# Fitting a minibinder to SlyA

How does a small protein grip a surface that is partly oily and partly polar? This site on the transcriptional regulator SlyA, from Methanobacteriaceae, sets hydrophobic helix faces beside lysines, asparagines and serines. A binder has to cover the nonpolar patches while leaving polar groups with either water or a new partner.

Target sequence: MEEKKLGFLIANLFNDYTNYMNSYLKEMDLTLSQTRVLLVLALNNGVSIDYLAEKANIGKSSVTKSVKILEKKGFLTKEIDPEDNRRKIVKITKKGKEIQKAALQINNEIEESIISKIGENEIKTLKEQLITLDELIKN

Starting 69-residue minibinder: SSPLLDELRSQVNDPEVVREMSRKSGGTEAEVVKLLRFFIQLVEEDPDRDDENSPTVRLVRFFLRFIFN

Predicted structure:
């Protein structure tokens, strides 16, 4: 039996994590893309669509679609940039901050479940190795 | 039209390609098909899929190279 390559393990883990997160976010009527947009806005309010696309690492069309949906739900507002009438800025609402906080709690619960099964020392080591791997791959 | 989507659909439907990907990745043929279908879903849902600079397109192409090349 051939040993699975690291890249294959990473891709499968990404698929499994995505499916796991989507099952919980669907109950909140959110997607991962929408959650990423809300996170960026919670950290940096009043930003452009281009800024959101860059910081959330999501294509501009996907951000535009997510912003439209989130606006309809009352989680953010779109305004004309007072410094440049050709641009729009996006701001998170109080309701949006509340739902973003709830989405973060799901992630915290997942992490706690993993720690309970693996142990704190094992998860700490895993995190250090993932950070190192990410730094090696970025080049 | 998405060149990446066409490539993925061709690969997942070709048993010889799937077998070679299985050998190169160390995964089973079933696991390879499951992963290719996941990539197809990611690209299908990406409105920017015809842009090779799309983050989704670049990510999927990275995995294809990293795993199966």
């Amino acid at each position: 039996m051939e040993e699975k390559k690291l890249g294959f393990l990473i891709a499968n883990l990404f698929n499994d994590y995505t499916n796991y997160m989507n099952s919980y976010l669907k109950e909140m009527d959110l997607t991962l893309s929408q959650t990423r947009v809300l996170l960026v806005l919670a950290l940096n309010n009043g930003v452009s669509i281009d800024y959101l696309a860059e910081k959330a690492n999501i294509g501009k069309s996907s951000v535009t679609k997510s912003v439209k949906i989130l606006e309809k739900k009352g989680f953010l507002t779109k305004e004309i940039d007072p410094e440049d009438n050709r641009r729009k800025i996006v701001k998170i609402t109080k309701k949006g901050k509340e739902i973003q906080k709830a989405a973060l709690q799901i992630n915290n619960e997942i992490e706690e479940s993993i720690i309970s099964k693996i142990g704190e020392n094992e998860i700490k080591t895993l995190k250090e190795q993932l950070i190192t791997l990410d730094e090696l791959i970025k080049n | 039209s998405s060149p990446l989507l066409d490539e993925l659909r061709s690969q997942v439907n070709d048993p010889e390609v799937v077998r070679e990907m299985s050998r190169k990745s160390g995964g089973t043929e079933a696991e390879v098909v499951k992963l290719l279908r996941f990539f197809i879903q990611l690209v299908e849902e990406d409105p920017d899929r015809d842009d090779e600079n799309s983050p989704t397109v670049r990510l999927v192409r990275f995995f294809l190279r990293f795993i199966f090349n």

Every structure and outcome here comes from a prediction model, with no experimental check. Each candidate carries substitutions in the binder and is compared with the baseline, the best design up to that point.

## Around the target's N-terminus

With arginine 23 to alanine, is binding to the target tightened or loosened? Prediction: seemingly neither. Arg23, in the binder's second helix, only grazes the target's Glu2, and alanine does the same. The opposite charges apparently contribute little, and the baseline stays.

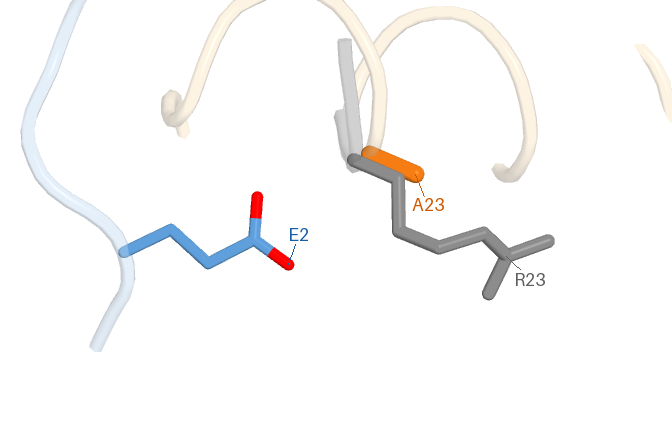
Arginine 23 to alanine near the target's Glu2, with the old side chain gray, the new one orange and target residues blue. Here and below, any dashes link polar atoms that lie close in one sampled model; the text goes by what most predictions agree on, which may be fewer bonds.

Does glutamate 31 to tyrosine help or hurt? Prediction: it hurts badly. From the third helix, Glu31 forms a salt bridge with the target's Lys4 and rests against its Phe8. With tyrosine, the model finds no convincing placement for the binder, plausibly because a bulky, neutral ring cannot replace the charge pair.

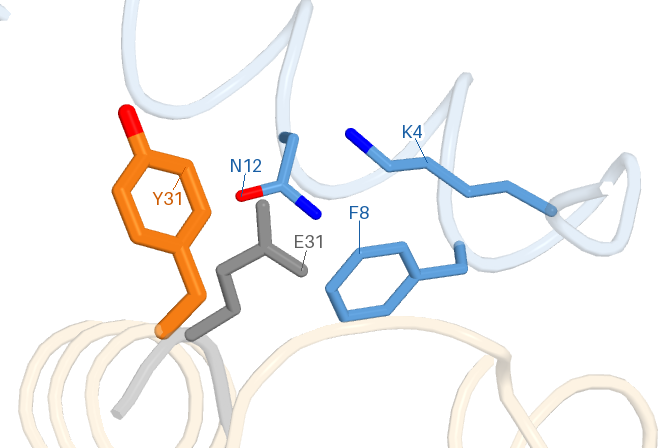
Glutamate 31 to tyrosine, with the target's Lys4, Phe8 and Asn12.

Relative to the baseline, is a candidate with glycine 26 to tryptophan and isoleucine 67 to aspartate a tighter or a looser binder? Prediction: far looser. Gly26 sits in a loop skimming the target's Glu2, Glu3 and Lys4, while Ile67, in the fourth helix, covers the target's Gly7 and Phe8. The new complex is too uncertain to read. Added bulk in the loop or charge on a nonpolar patch could be responsible.

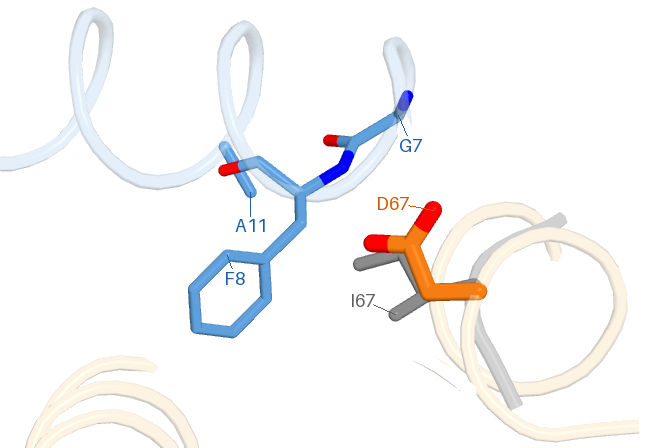
Isoleucine 67 to aspartate, with the target's Gly7, Phe8 and Ala11.

With serine 25 to valine and leucine 35 to isoleucine, is binding tightened or loosened? Prediction: neither, it appears. Val25 keeps serine's contact with the target's Phe8 and its hydrogen bond to Lys5, which runs between backbones and needs no particular side chain. Ile35 keeps leucine's hold on the target's Phe8 and Ala11 and adds Asn12, while the binder's Leu42 now meets the target's Phe14. The extra contacts bring no clear gain, so neither substitution is kept.

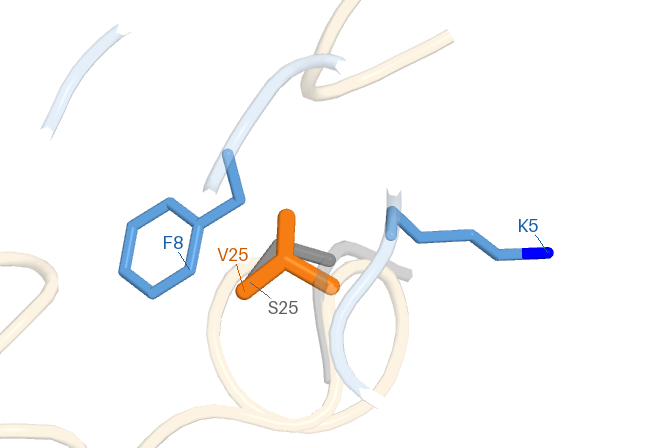
Serine 25 to valine, with the target's Lys5 and Phe8.

Does glycine 26 to tryptophan help or hurt by itself? Prediction: it hurts severely. Glycine's light touch on the target's Glu2 to Lys4 stretch gives way to an unsettled complex. This substitution alone is enough to spoil the modelled fit, so the earlier pair says little about Asp67.

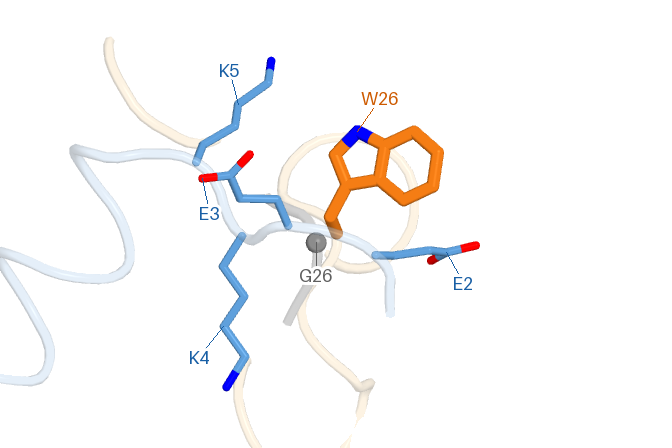
Glycine 26 to tryptophan, with the target's Glu2, Glu3, Lys4 and Lys5.

Is the glycine 26 to tyrosine candidate a tighter or a looser binder than the baseline? Prediction: much looser. Again no reliable arrangement emerges. The loop may need glycine's backbone freedom, or have little room for a side chain as it passes the target's N-terminus.

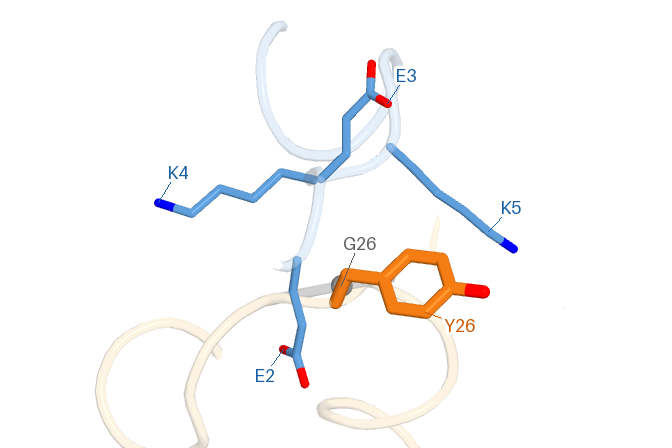
Glycine 26 to tyrosine, with the target's Glu2, Glu3, Lys4 and Lys5.

## The target's loop and neighboring serines

With proline 55 to glutamate, is binding tightened or loosened? Prediction: loosened, by the look of it. Pro55, in the fourth helix, nestles against the target's Asn57 and Ile58. With glutamate the docking becomes doubtful, perhaps because the compact, rigid ring is gone.

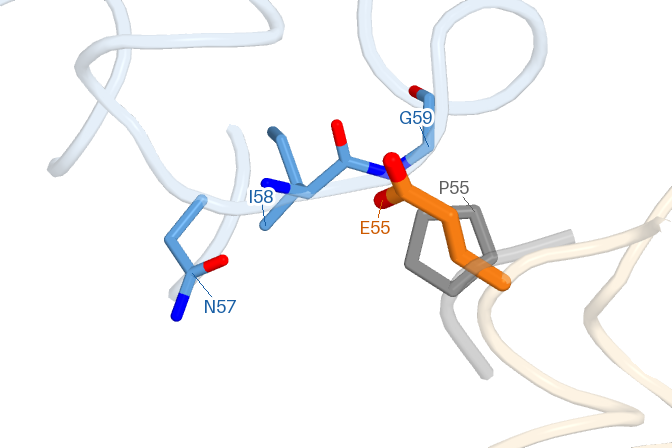
Proline 55 to glutamate, with the target's Asn57, Ile58 and Gly59.

Does aspartate 48 to leucine help or hurt? Prediction: it hurts a great deal. From a binder loop, Asp48 hydrogen bonds to the target's backbone at Lys60 and Ser61, and to the Ser61 side chain. Leucine's side chain can make none of these bonds, which probably explains why the binder has no dependable position.

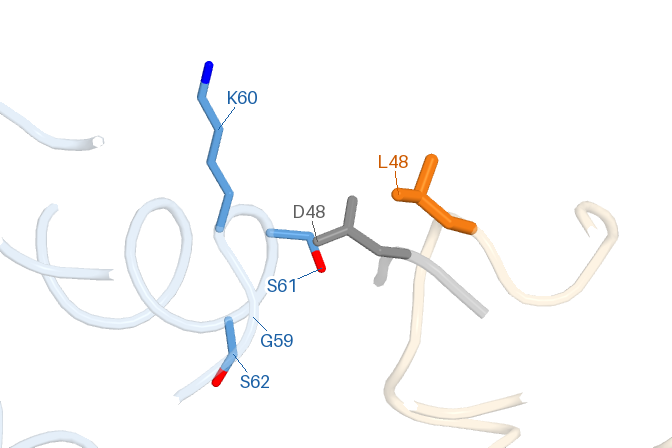
Aspartate 48 to leucine, with the target's Gly59, Lys60, Ser61 and Ser62.

Against the baseline, does proline 55 to alanine give a tighter or a looser binder? Prediction: looser. Proline's fit against the target's Asn57 and Ile58 again yields to an uncertain complex. Alanine is small and uncharged, so the shared problem seems to be losing the ring's shape or its restraint on the backbone.

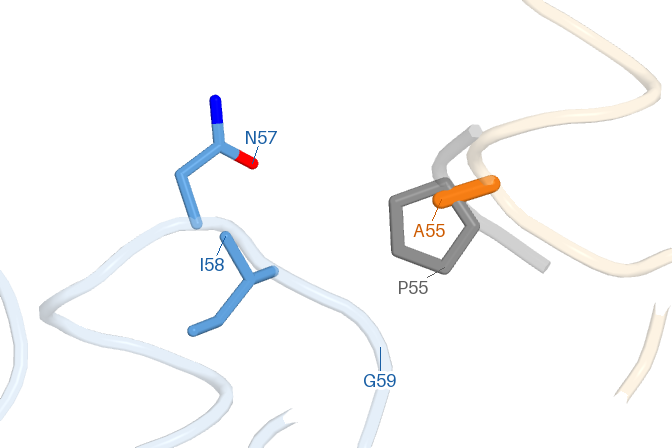
Proline 55 to alanine, with the target's Asn57, Ile58 and Gly59.

## The target's first helix and its margins

With phenylalanine 66 to tryptophan, is binding tightened or loosened? Prediction: tightened, by the look of it. In the fourth helix, Phe66 lies over the target's Gly7, where the absent side chain leaves room for a ring. Tryptophan keeps that contact and extends to the target's Leu6, Ile10 and Ile137, likely burying more nonpolar surface. This candidate becomes the baseline.

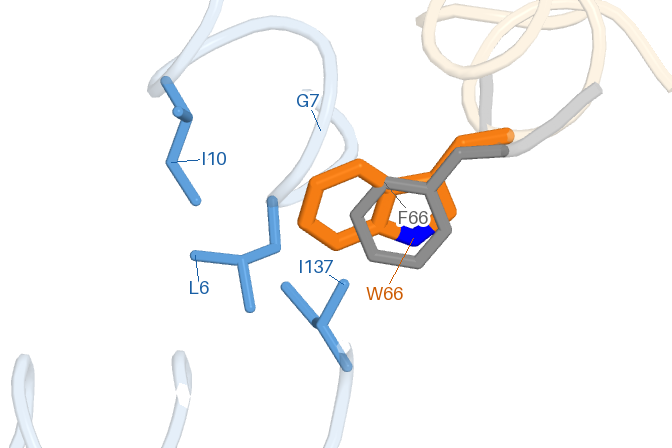
Phenylalanine 66 to tryptophan, with the target's Leu6, Gly7, Ile10 and Ile137.

Does glycine 26 to serine help or hurt? Prediction: it hurts. Serine turns a glancing contact into a hydrogen bond with the target's Glu2, yet the design falls behind. The contacts alone do not explain this, though it fits a loop that prefers to have no side chain here.

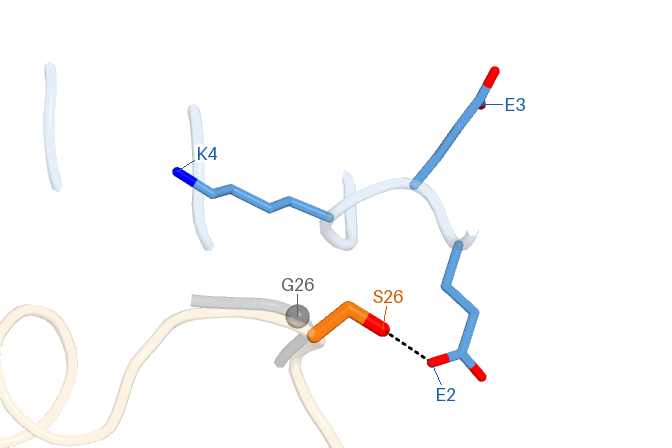
Glycine 26 to serine, with the target's Glu2, Glu3 and Lys4.

Compared with the baseline, is the serine 22 to alanine candidate tighter or looser? Prediction: neither; affinity roughly matches. This second-helix position has no lasting contact with the target in either form, and the baseline keeps serine.

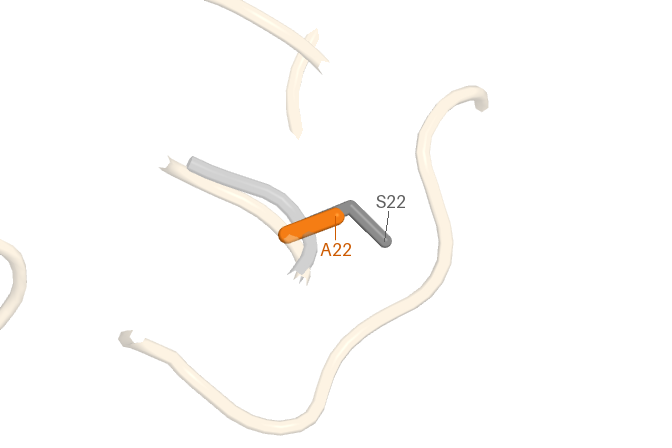
Serine 22 to alanine, with no target residue near enough to draw.

With phenylalanine 63 to glutamine, is binding tightened or loosened? Prediction: greatly loosened, it seems. Phe63, in the fourth helix, presses on the target's Ile10 and Ala11. With glutamine the model cannot seat the binder with confidence, presumably because a polar amide is a poor cover for these hydrocarbon side chains.

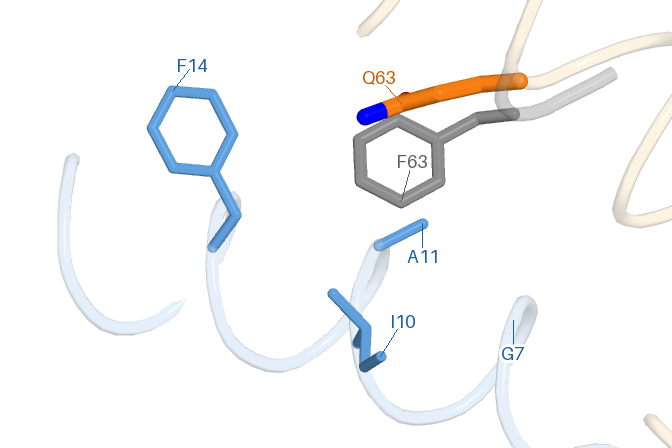
Phenylalanine 63 to glutamine, with the target's Gly7, Ile10, Ala11 and Phe14.

Does tryptophan 66 to tyrosine help or hurt? Prediction: it hurts considerably. Tyrosine still touches the target's Gly7 but loses Leu6, Ile10 and Ile137. Its footprint resembles phenylalanine's, suggesting that the breadth of tryptophan's fused rings matters more than simply being aromatic.

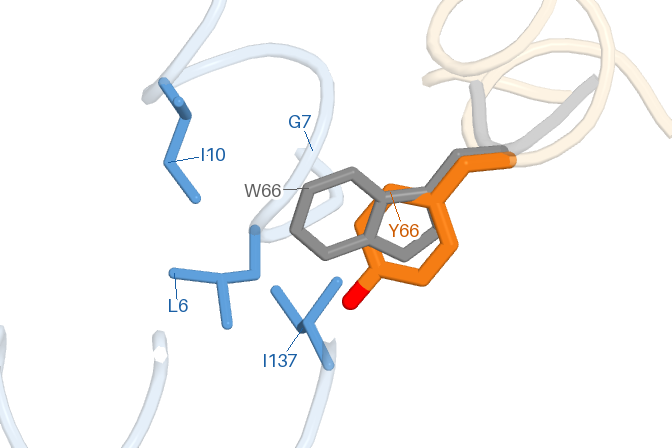
Tryptophan 66 to tyrosine, with the target's Leu6, Gly7, Ile10 and Ile137.

Relative to the baseline, is the phenylalanine 63 to asparagine candidate tighter or looser? Prediction: far looser. The ring's contact with the target's Ile10 and Ala11 is replaced by no trustworthy arrangement. Both amides are smaller and more polar than phenylalanine, and either difference may matter.

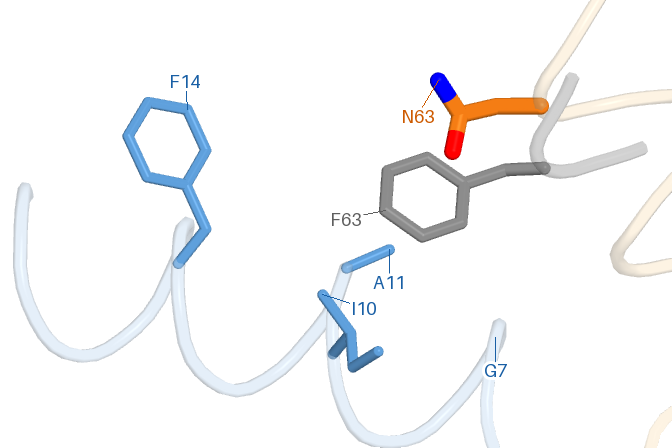
Phenylalanine 63 to asparagine, with the target's Gly7, Ile10, Ala11 and Phe14.

## Across the binder's third helix and its neighbors

With lysine 34 to arginine and leucine 35 to isoleucine, is binding tightened or loosened? Prediction: tightened, apparently. Arg34 preserves lysine's salt bridge to the target's Asp16. Ile35 again adds the target's Asn12 to Phe8 and Ala11, and the binder's Leu42 again reaches the target's Phe14. Arginine's broader charged group may pair better with aspartate, but neither substitution is tried alone, so the credit belongs to the pair. Both enter the baseline.

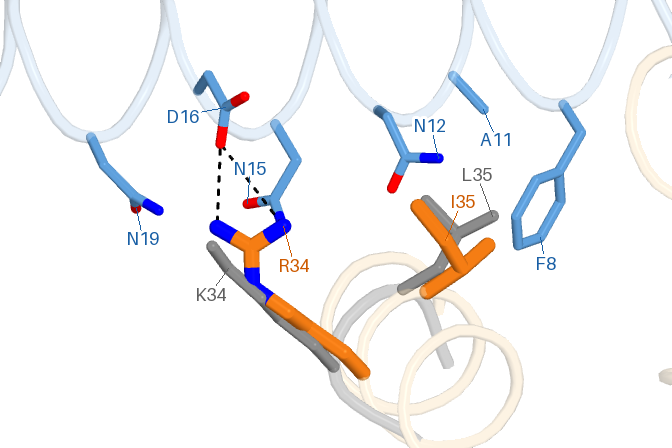
Lysine 34 to arginine and leucine 35 to isoleucine, with the target's Phe8, Ala11, Asn12, Asn15, Asp16 and Asn19.

Does aspartate 48 to threonine help or hurt? Prediction: it hurts sharply. Threonine is polar, but as with leucine, the binder's placement becomes unclear. A hydroxyl probably cannot match the reach and charge that let a carboxylate engage the target's Lys60 and Ser61.

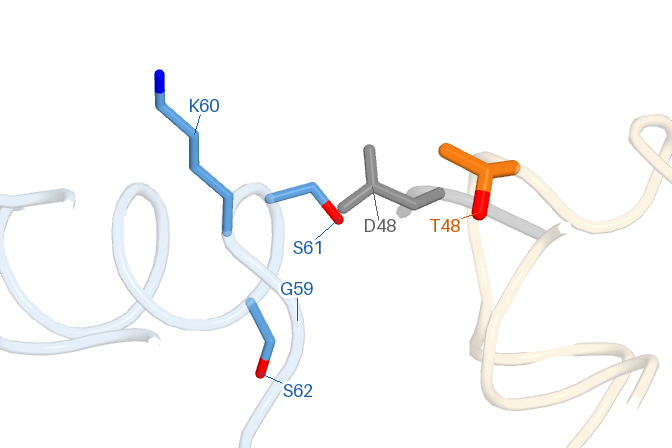
Aspartate 48 to threonine, with the target's Gly59, Lys60, Ser61 and Ser62.

Is a candidate with lysine 24 to aspartate and isoleucine 67 to phenylalanine tighter or looser than the baseline? Prediction: much looser. In the baseline, Lys24 only brushes the target's Lys5, while Ile67 makes a backbone hydrogen bond to that lysine and lies against the target's Gly7 and Phe8. The altered complex is unresolved. Phenylalanine might crowd the surface, or aspartate might unsettle the second helix; the effects cannot be separated.

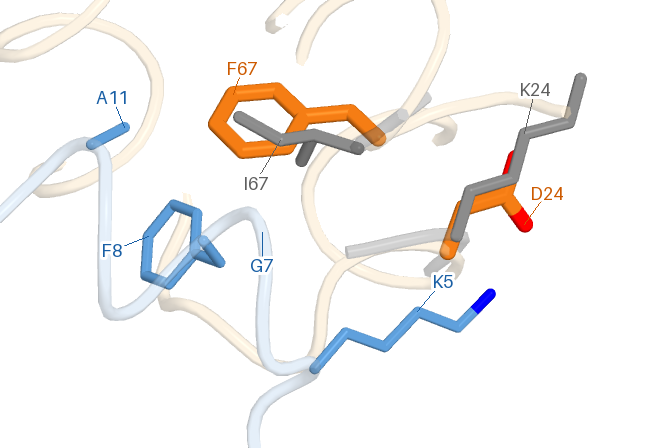
Lysine 24 to aspartate and isoleucine 67 to phenylalanine, with the target's Lys5, Gly7, Phe8 and Ala11.

With leucine 42 to glutamate, is binding tightened or loosened? Prediction: tightened, to all appearances. Leu42, in the third helix, leans on the target's Phe14, whereas glutamate only grazes Phe14 and Thr18. The contacts do not account for the gain, although an interface edge open to water could accommodate a charge. Glu42 joins the baseline.

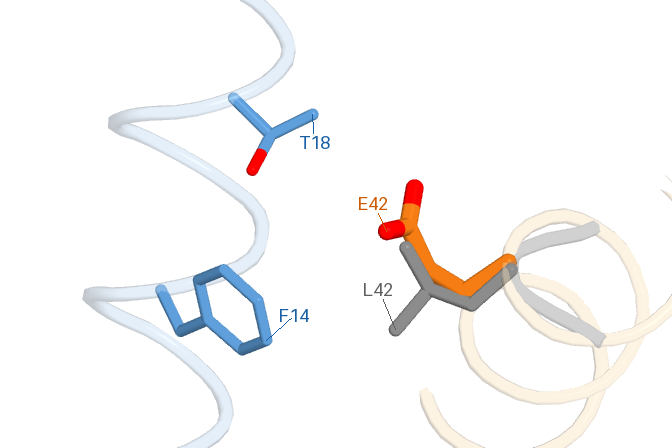
Leucine 42 to glutamate, with the target's Phe14 and Thr18.

## What this surface asks of a binder

The best design combines Arg34, Ile35, Glu42 and Trp66. It is predicted to bind far better than the starting design, with a confidently modelled interface.

Final sequence: SSPLLDELRSQVNDPEVVREMSRKSGGTEAEVVRILRFFIQEVEEDPDRDDENSPTVRLVRFFLRWIFN

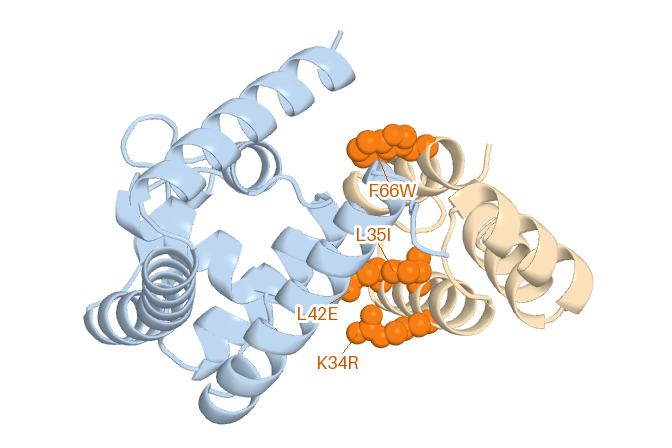
The whole final complex, with the target pale blue, the binder pale orange and side chains that differ from the start as orange spheres.

The predictions favor broad nonpolar cover for the target's first helix. Binder position 66 does best with tryptophan, spanning the target's Leu6, Gly7, Ile10 and Ile137, and position 63 with phenylalanine over Ile10 and Ala11. The binder's Val32, Ile35 and Ile67 surround the target's Phe8. The binder's Phe38 and Leu59 meet the target's Phe14, and its Phe62 meets Ile137, though these three are never varied.

Around that core, the predictions favor well-placed charges: the binder's Glu31 against the target's Lys4, Arg34 against Asp16, and Asp48 against Lys60 and Ser61. They also favor keeping the binder's Gly26 and Pro55, and prefer glutamate to leucine at position 42. Binder positions 22 and 23 accept alanine with little predicted change.

The changes to avoid, on this computed evidence, are a side chain at position 26, an amide at 63, a smaller ring at 66, and the loss of the proline at 55 or the carboxylates at 31 and 48.